The target is a Nudix hydrolase domain-containing protein from Paenibacillus, and the sequence shown may be just one of its domains.

Target sequence: MIVTLHESGWPEPGMGLKYVVIVMKQGEDWILVRHRERSTWEFAGGHIEAGESPDEAAARELYEETGVEAYKLYPLGVYSVRSEEVPASYGMLYFAAVDKFGPLPPYEMEEIRRFREIPEAVTYPGIYPTLIARVTEYTKQLS

Starting binder, a 75-residue minibinder: SAYAEAMEKVVEKALKEGKIKDPDELRQRFSRKMDDNLLIRLANGPGPDKGLTAAEREDRLIQEAVAQIEAELAQ

Computed backbone of the complex, before any changes:
């Protein structure tokens, strides 16, 4: 499996983004959520819906999965996931600097939690290191 | 295809049981479950799928998606 960051746009015209993933931080803490059907932690995200821009999908997923009320959102680029047997799928990576949470909405997520360090039990362990490295690089530049 | 046949069977059953009004919405939901299950499998490595054929791996993804959809519709 190969995870690639595409900082300058799409590899080919006509290929659509399938997902958004939003790496949330509050101060130095990572914000992850746990799906009610799982025991693993994940960043907010999901599929882009028909007629929805990536930015609209990111805002919708952030609210639905975390109840966030105030934040700044930074698009960090397209990423892809592929293997020898599976064609590339594409997502948009975001960083969100969170100011304020509200109540967790009654959708798919059971819990939202702050972590000083990324937990060991994550839903996408082979994908997250690439995304985390990009966000870590970006947030150093914001200081 | 096995994927298309399983998806349409789930949609037909849900319509007959009065659990949905929009069959295209359910088809999209099935497709998203398939995508999510595949991505989780890729992200976690070969694991229990080691030694399976491509068709056997696809069948596992399909059965997972069917079960997930049926559980959601039962609520």
């Amino acid at each position: 499996m190969i995870v690639t960051l595409h900082e300058s746009g799409w590899p080919e015209p006509g290929m659509g983004l399938k997902y958004v993933v939003i790496v949330m931080k509050q101060g130095e803490d990572w914000i992850l959520v746990r799906h009610r059907e799982r025991s693993t932690w994940e960043f907010a995200g999901g599929h882009i819906e028909a007629g929805e821009s990536p930015d609209e999908a990111a805002a919708r997923e952030l609210y639905e999965e975390t109840g966030v009320e105030a934040y700044k959102l930074y698009p960090l680029g397209v990423y892809s996931v592929r293997s020898e047997e599976v064609p590339a799928s594409y997502g948009m990576l975001y960083f969100a600097a969170v100011d304020k949470f509200g109540p967790l909405p009654p959708y798919e997520m059971e819990e939202i939690r702050r972590f000083r360090e990324i937990p060991e039990a994550v839903t996408y362990p082979g994908i997250y290191p690439t995304l985390i490295a990009r966000v870590t690089e970006y947030t150093k530049q914001l200081s | 295809s096995a994927y298309a046949e399983a998806m349409e069977k789930v949609v037909e059953k849900a319509l007959k049981e009065g659990k949905i009004k929009d069959p295209d919405e359910l088809r999209q939901r099935f497709s998203r479950k398939m995508d999510d299950n595949l991505l989780i499998r890729l992200a976690n490595g070969p694991g229990p799928d080691k030694g399976l054929t491509a068709a056997e791996r696809e069948d596992r993804l399909i059965q997972e998606a069917v079960a997930q959809i049926e559980a959601e519709l039962a609520q």

The site is mostly loops, including target residues 36–38, 85–86 and 122–126, along with the strand residues Y19, H47 and V81 and the helical I127. The starting binder meets it mainly through helix 2. All structures and outcomes here are computed predictions, and none comes from an experiment.

Each mutant carries substitutions in the binder and is compared with the baseline, the best design up to that point.

## Mutant 1

What does R57Q, in helix 3, do to the starting design?

Prediction: It underperforms in silico. Binder R57 forms a salt bridge with target E85, whereas the shorter, neutral glutamine finds no steady partner. The lost charge pair is the likely cost, and R57 stays.

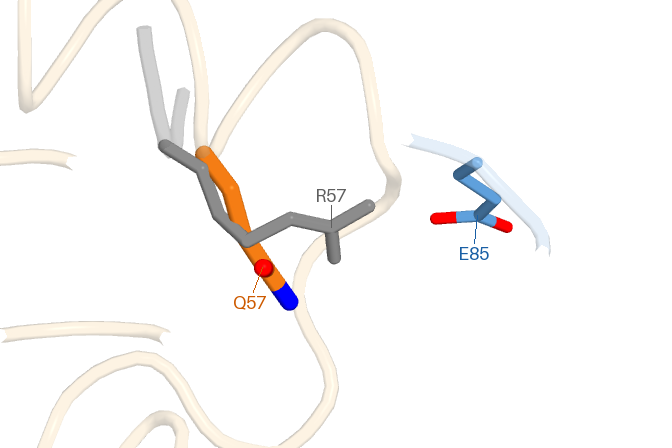
R57Q beside target E85, with the old side chain in gray, the new one in orange and target residues in blue. Here and below, any dashes link polar atoms that lie close in one sampled model; the text follows the consensus of the predictions, so the two can differ.

## Mutant 2

How does A43D+D59A fare?

Prediction: The pair underperforms in silico and is dropped. In helix 2, A43 rests against target Y124 and I127 and makes a backbone hydrogen bond with G126. The aspartate hydrogen-bonds to the backbone of G126 and I127, but neighboring binder N44 loses its bond to target T123. Position 59, in helix 3, has no steady target contact either way. Either substitution could be responsible.

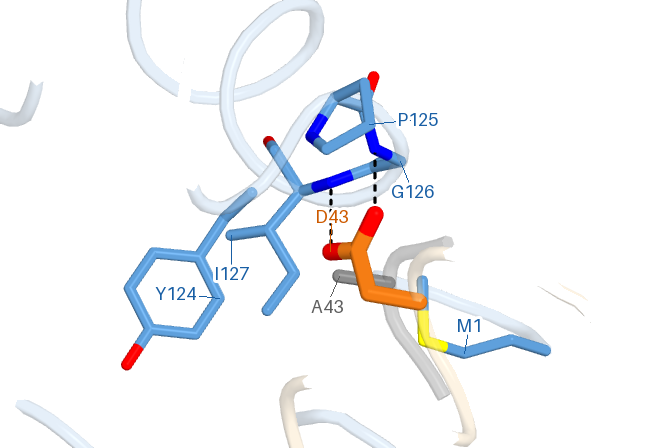
A43D among target M1 and Y124 through I127.

## Mutant 3

What comes of E72D+Q75R, near the binder's C-terminus?

Prediction: This mutant outperforms the start in silico and becomes the baseline. Neither original residue touches the target steadily. Now D72 lies near target E37 and R75 near target R36. Both are like-charge pairings, so these contacts do not explain the gain.

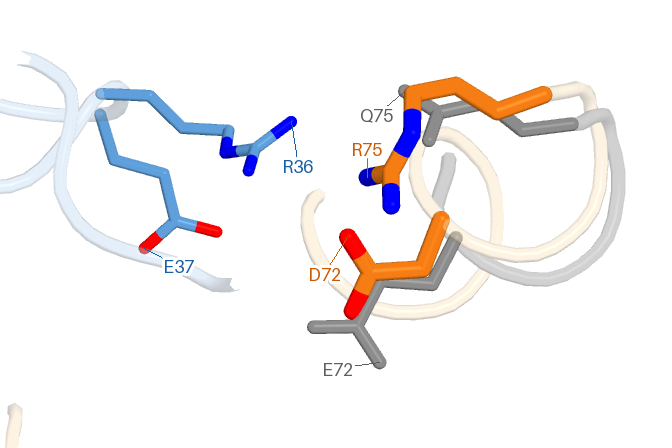
E72D+Q75R with target R36 and E37.

## Mutant 4

How does helix 2 respond to R32T+D35L+L42E?

Prediction: The mutant underperforms by a wide margin in silico, and no reliable complex emerges. In the baseline, which stands, R32 contacts target H47 and E49, D35 pairs with target K18 and hydrogen-bonds to H47, and L42 lies against target M1 and V86. Charge pairs and nonpolar packing are disturbed together, so the blame cannot be divided.

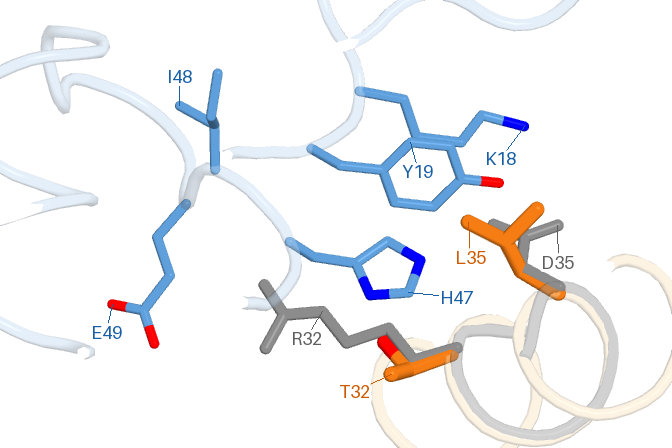
D35L and R32T, laid onto the earlier design's pose, near target K18, H47 and E49.

## Mutant 5

What happens with L39V+A43T+N44I, also in helix 2?

Prediction: In silico it underperforms heavily, with no dependable placement, and is discarded. Baseline L39 nestles among target Y19, V81, Y124 and I127, while A43 and N44 hold the target backbone at G126 and T123. Valine has less reach than leucine, and isoleucine lacks asparagine's hydrogen-bonding amide. All three newcomers are also beta-branched, which may strain the helix.

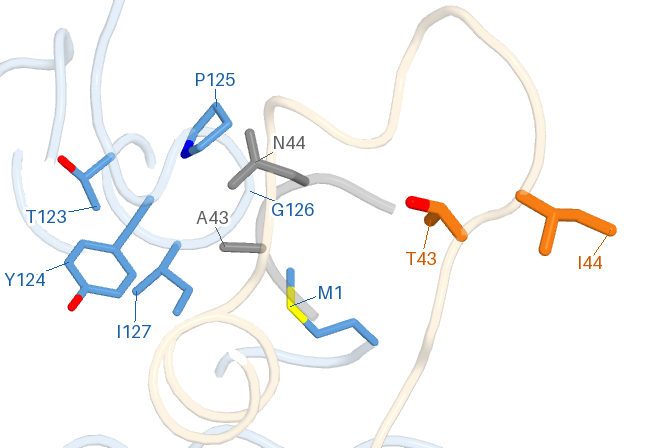
A43T and N44I, laid onto the earlier design's pose, beside target T123 through I127.

## Mutant 6

Where does A43V+N44D+D72W land?

Prediction: It underperforms severely in silico, and the model cannot settle on a binding mode. Valine may crowd the space beside target Y124 and I127, and aspartate cannot donate the side-chain hydrogen bond that N44 probably gives the T123 backbone. Tryptophan adds bulk near target E37. None is tested alone, and none is kept.

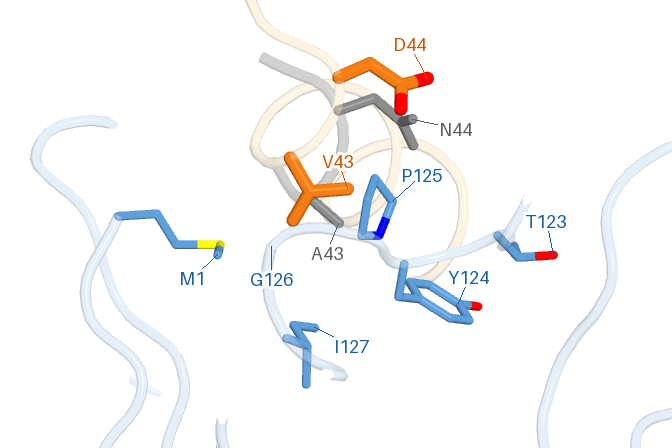
A43V and N44D along target T123 through I127.

## Mutant 7

What is the effect of Q68E, in helix 3?

Prediction: The substitution underperforms in silico, so Q68 remains. Glutamine lies against target E37, and glutamate puts a similarly shaped but negative group beside that acid. Repulsion is a plausible reason.

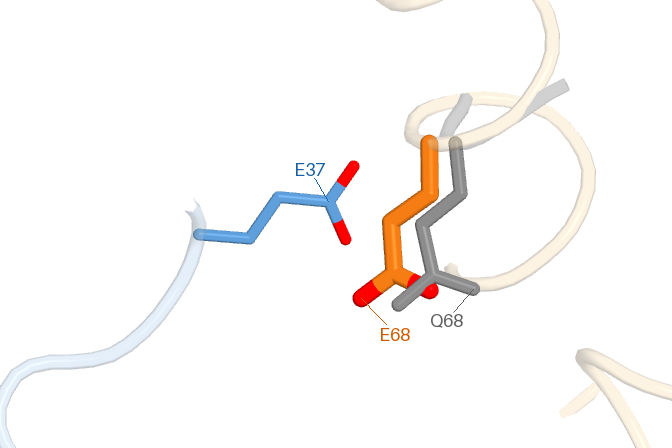
Q68E next to target E37.

## Mutant 8

How does L42E+R57K compare with the baseline?

Prediction: It underperforms greatly in silico and is set aside, its position on the target unresolved. Lysine keeps the positive charge with which R57 meets target E85. Glutamate replaces a leucine lying on target M1 and V86, chemically the harsher change, though the pair does not separate their effects.

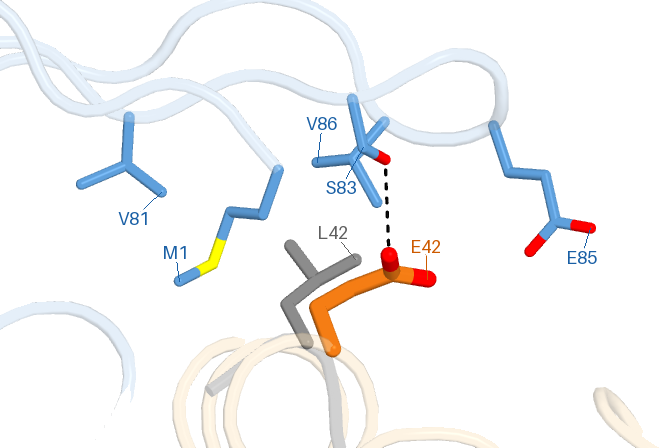
L42E near target M1, E85 and V86.

## Mutant 9

And what of L42K alone?

Prediction: This mutant underperforms sharply in silico, with no trustworthy docking. Here a single substitution is enough. Together with the L42E mutants, it suggests that the patch at target M1 and V86 suits a nonpolar side chain and tolerates neither charge. L42 is retained.

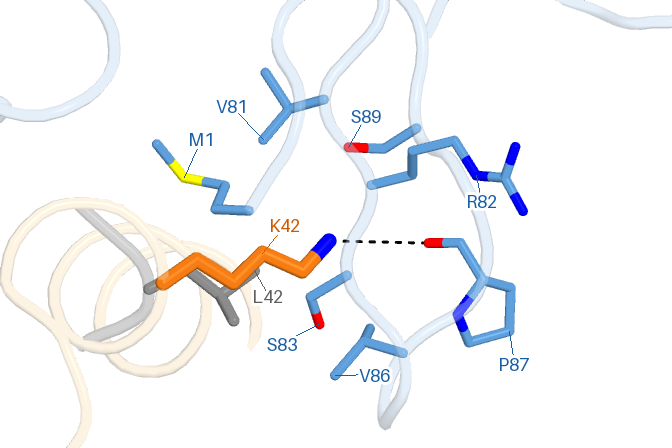
L42K near target M1, V81 and V86.

## Mutant 10

What does R32N do in helix 2?

Prediction: It outperforms the baseline in silico and takes its place. Asparagine keeps the contact with target H47 but gives up arginine's salt bridge to target E49. That bridge is evidently dispensable in the model. A compact side chain may sit more easily against the histidine, although no new contact accounts for the gain.

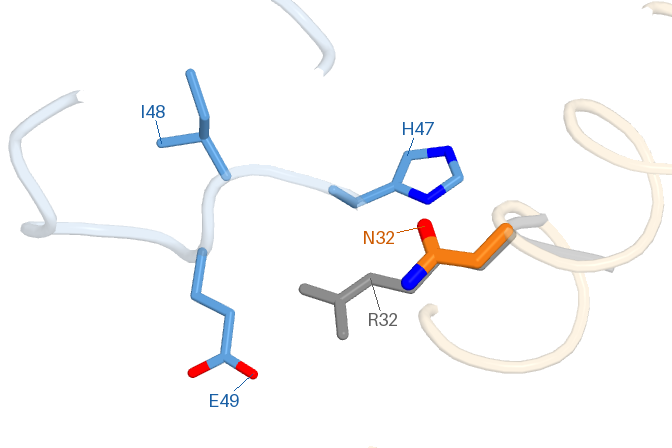
R32N beside target H47, I48 and E49.

## Mutant 11

How does Q68D fare?

Prediction: Aspartate underperforms glutamine in silico and is not adopted. It loses steady contact with target E37. Elsewhere, binder K33 loses its salt bridge to E37, and binder I40 parts from target R38. Both acids tried at position 68 do worse, suggesting that negative charge is unwelcome here.

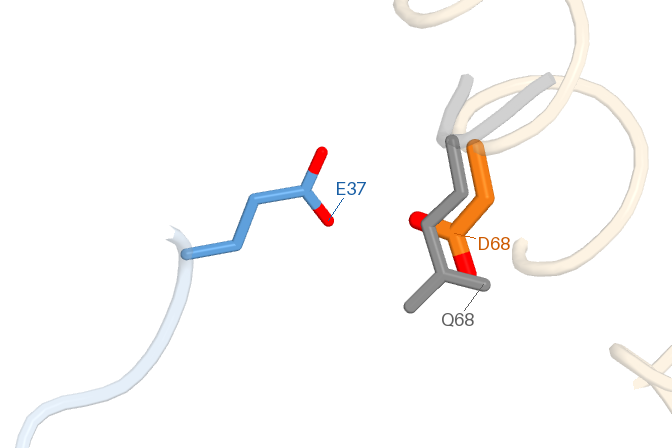
Q68D with target E37.

## Mutant 12

What follows from D36N+L38E+D72A?

Prediction: The trio underperforms badly in silico and yields no credible pose. In the baseline, binder D36 only grazes target H47 and Y124, L38 rests on target V86, and D72 now forms a salt bridge with target R36. Charging the leucine or removing the bridge could each hurt. All three baseline residues stay.

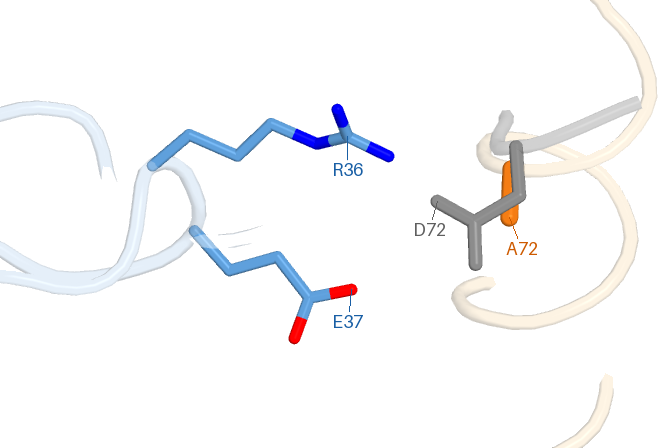
D72A, laid onto the earlier design's pose, near target R36 and E37.

## Mutant 13

What does K33F+N44D+R57Y bring?

Prediction: In silico this combination underperforms by far, leaving the complex undefined, and is dropped. Aromatic rings replace the positive groups that pair with target E37 and E85, while N44D alters the hydrogen-bonding partner of the T123 backbone. Any of these changes could contribute.

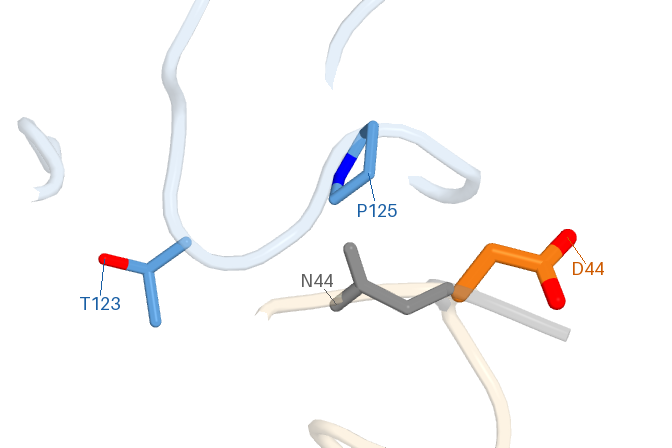
N44D beside target T123 and P125.

## Mutant 14

How does S31E+I69L+A71R perform?

Prediction: It outperforms the baseline in silico, and all three substitutions carry forward. In helix 3, R71 reaches target E37 and forms a salt bridge that alanine could not. Meanwhile binder K33 lets go of E37, and binder I40 leaves target R38. Positions 31 and 69 have no steady target contact before or after. The new bridge is a reasonable explanation, but R71 is not tested alone.

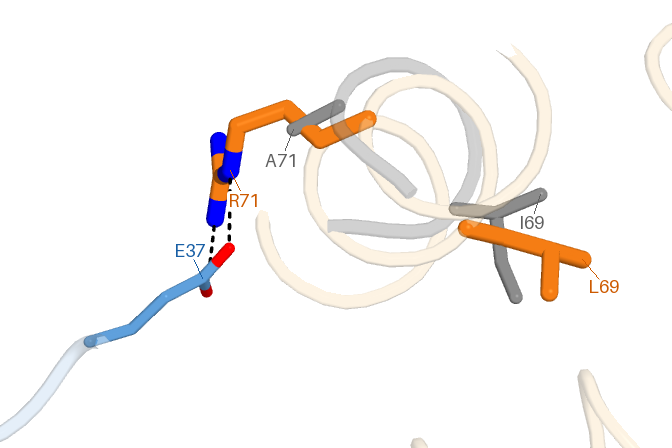
A71R and I69L with target E37.

## Mutant 15

What happens to helix 2 with N32Q+D35S+A43R?

Prediction: The mutant underperforms markedly in silico, with no convincing arrangement on the target, and the baseline holds. Glutamine lengthens the residue against target H47, and serine removes the charge that pairs with target K18. Arginine may be too large for alanine's place beside target Y124 and I127. Their separate costs are unknown.

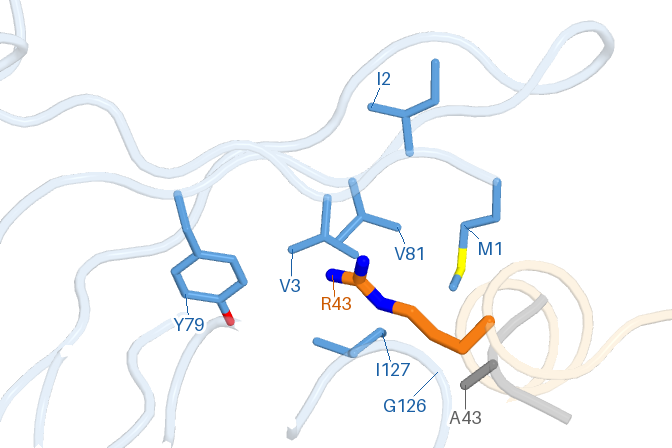
A43R, laid onto the earlier design's pose, near target M1, V81, G126 and I127.

## Mutant 16

Where does A43G+R57Q+D72E stand?

Prediction: It underperforms in silico and is not kept. Glycine gives up alanine's contacts and only brushes target M1, P125 and G126. Q57 again misses target E85, and E72 loses the bridge to target R36 while remaining near the acidic E108. Binder L39 gains contact with target I127, but that apparently does not compensate.

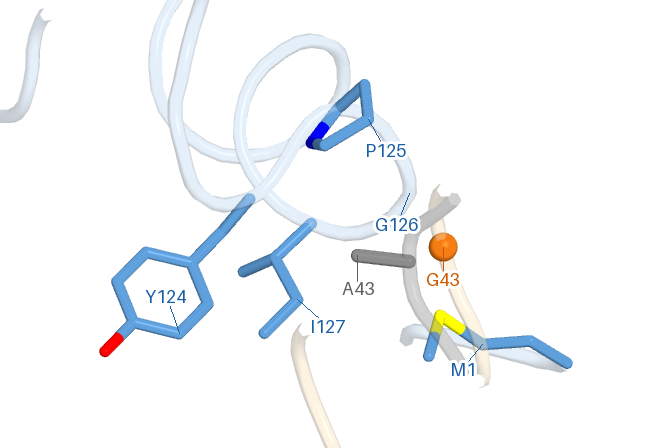
A43G near target M1 and Y124 through I127.

## Mutant 17

What is the result of L39D+R57L?

Prediction: The pair underperforms steeply in silico and is discarded. D39 hydrogen-bonds to target Y19 but gives up leucine's packing against Y19, V81 and Y124. L57 has no steady partner, and binder L42 slips off target M1. Since R57Q also removes the E85 bridge at a smaller cost, a charge in this largely nonpolar spot probably adds to the damage.

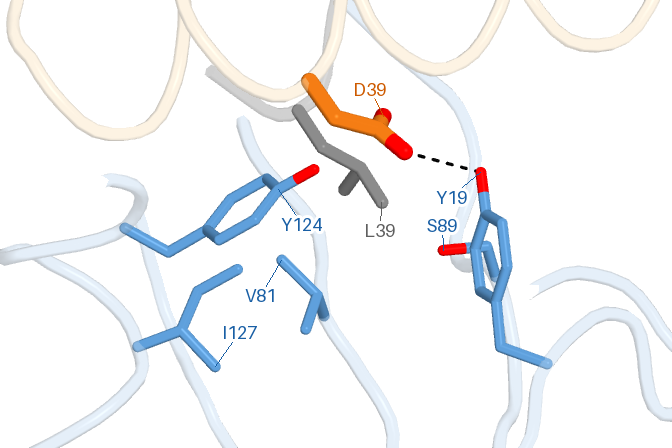
L39D among target Y19, V81, Y124 and I127.

## Mutant 18

How does Y3Q+A43D+A65T fare?

Prediction: This mutant outperforms the baseline in silico and replaces it. D43 packs against target Y124, G126 and I127 and hydrogen-bonds to the backbone of the last two. A carboxylate suits backbone NH groups where a target helix begins. Positions 3 and 65 make no steady target contact before or after.

Binder K33 now pairs with target E108, and I40 returns to target R38. Binder L39 trades target Y19 and V81 for I127, and D35 loses its hydrogen bond to target H47. Unlike in mutant 2, which also carries A43D, N44 keeps its bond to target T123. That may matter, but the accompanying substitutions and baseline differ too, so D43 cannot take sole credit.

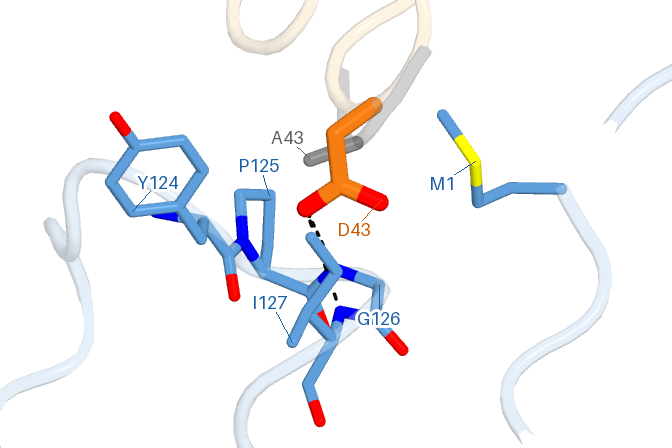
A43D with target M1 and Y124 through I127.

## Mutant 19

What comes of D35S+I40E+D43I?

Prediction: It underperforms drastically in silico, has no reliable pose and is dropped. Serine removes the charge facing target K18, and glutamate replaces an isoleucine lying on target R38, T123 and Y124. Isoleucine at 43 cannot make aspartate's hydrogen bonds to the target backbone. Each is a plausible contributor.

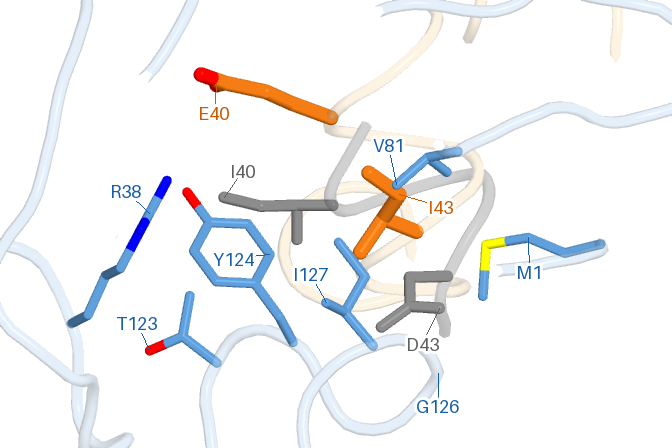
D43I and I40E near target R38, T123, Y124, G126 and I127.

## What the predictions favor

The best design is mutant 18, which far outperforms the start in silico and has a confidently modelled interface. It carries Y3Q+S31E+R32N+A43D+A65T+I69L+A71R+E72D+Q75R.

Final binder: SAQAEAMEKVVEKALKEGKIKDPDELRQRFENKMDDNLLIRLDNGPGPDKGLTAAEREDRLIQETVAQLERDLAR

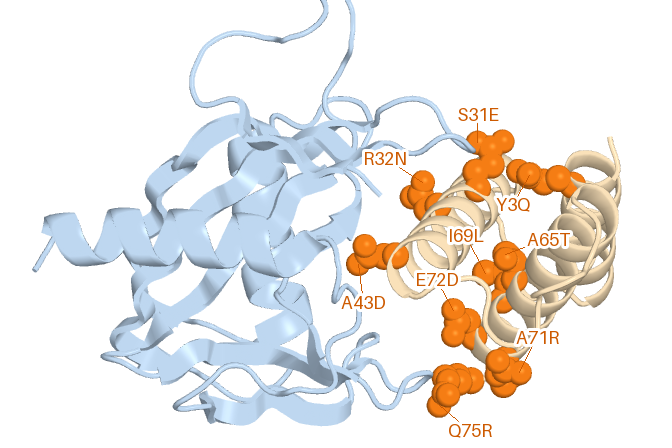
The final complex, with the target in pale blue, the binder in pale orange and side chains that differ from the start as orange spheres.

The predictions favor a nonpolar center on helix 2: L39 against target Y124 and I127, I40 against R38, T123 and Y124, and L42 against M1 and V86. Every mutant that puts a charge at one of these positions does far worse, though only L42K shows this in isolation.

Beside that center, they favor short polar side chains that engage the target backbone, with N44 at T123 and D43 at G126 and I127. Alanine also serves at 43, and the benefit of aspartate appears to depend on context. Glycine, beta-branched residues and arginine there occur only in combinations that underperform.

Around the rim, the favored design pairs opposite charges: binder D35 with target K18, K33 with E108, R57 with E85, R71 with E37 and D72 with R36. The E85 bridge has the most direct support. Not every bridge helps, since neutral N32 against target H47 does better than an arginine that also reaches E49. For predicted binding, the clearest things to avoid are a charge at position 42, an acid at 68 beside target E37, and the loss of R57's salt bridge.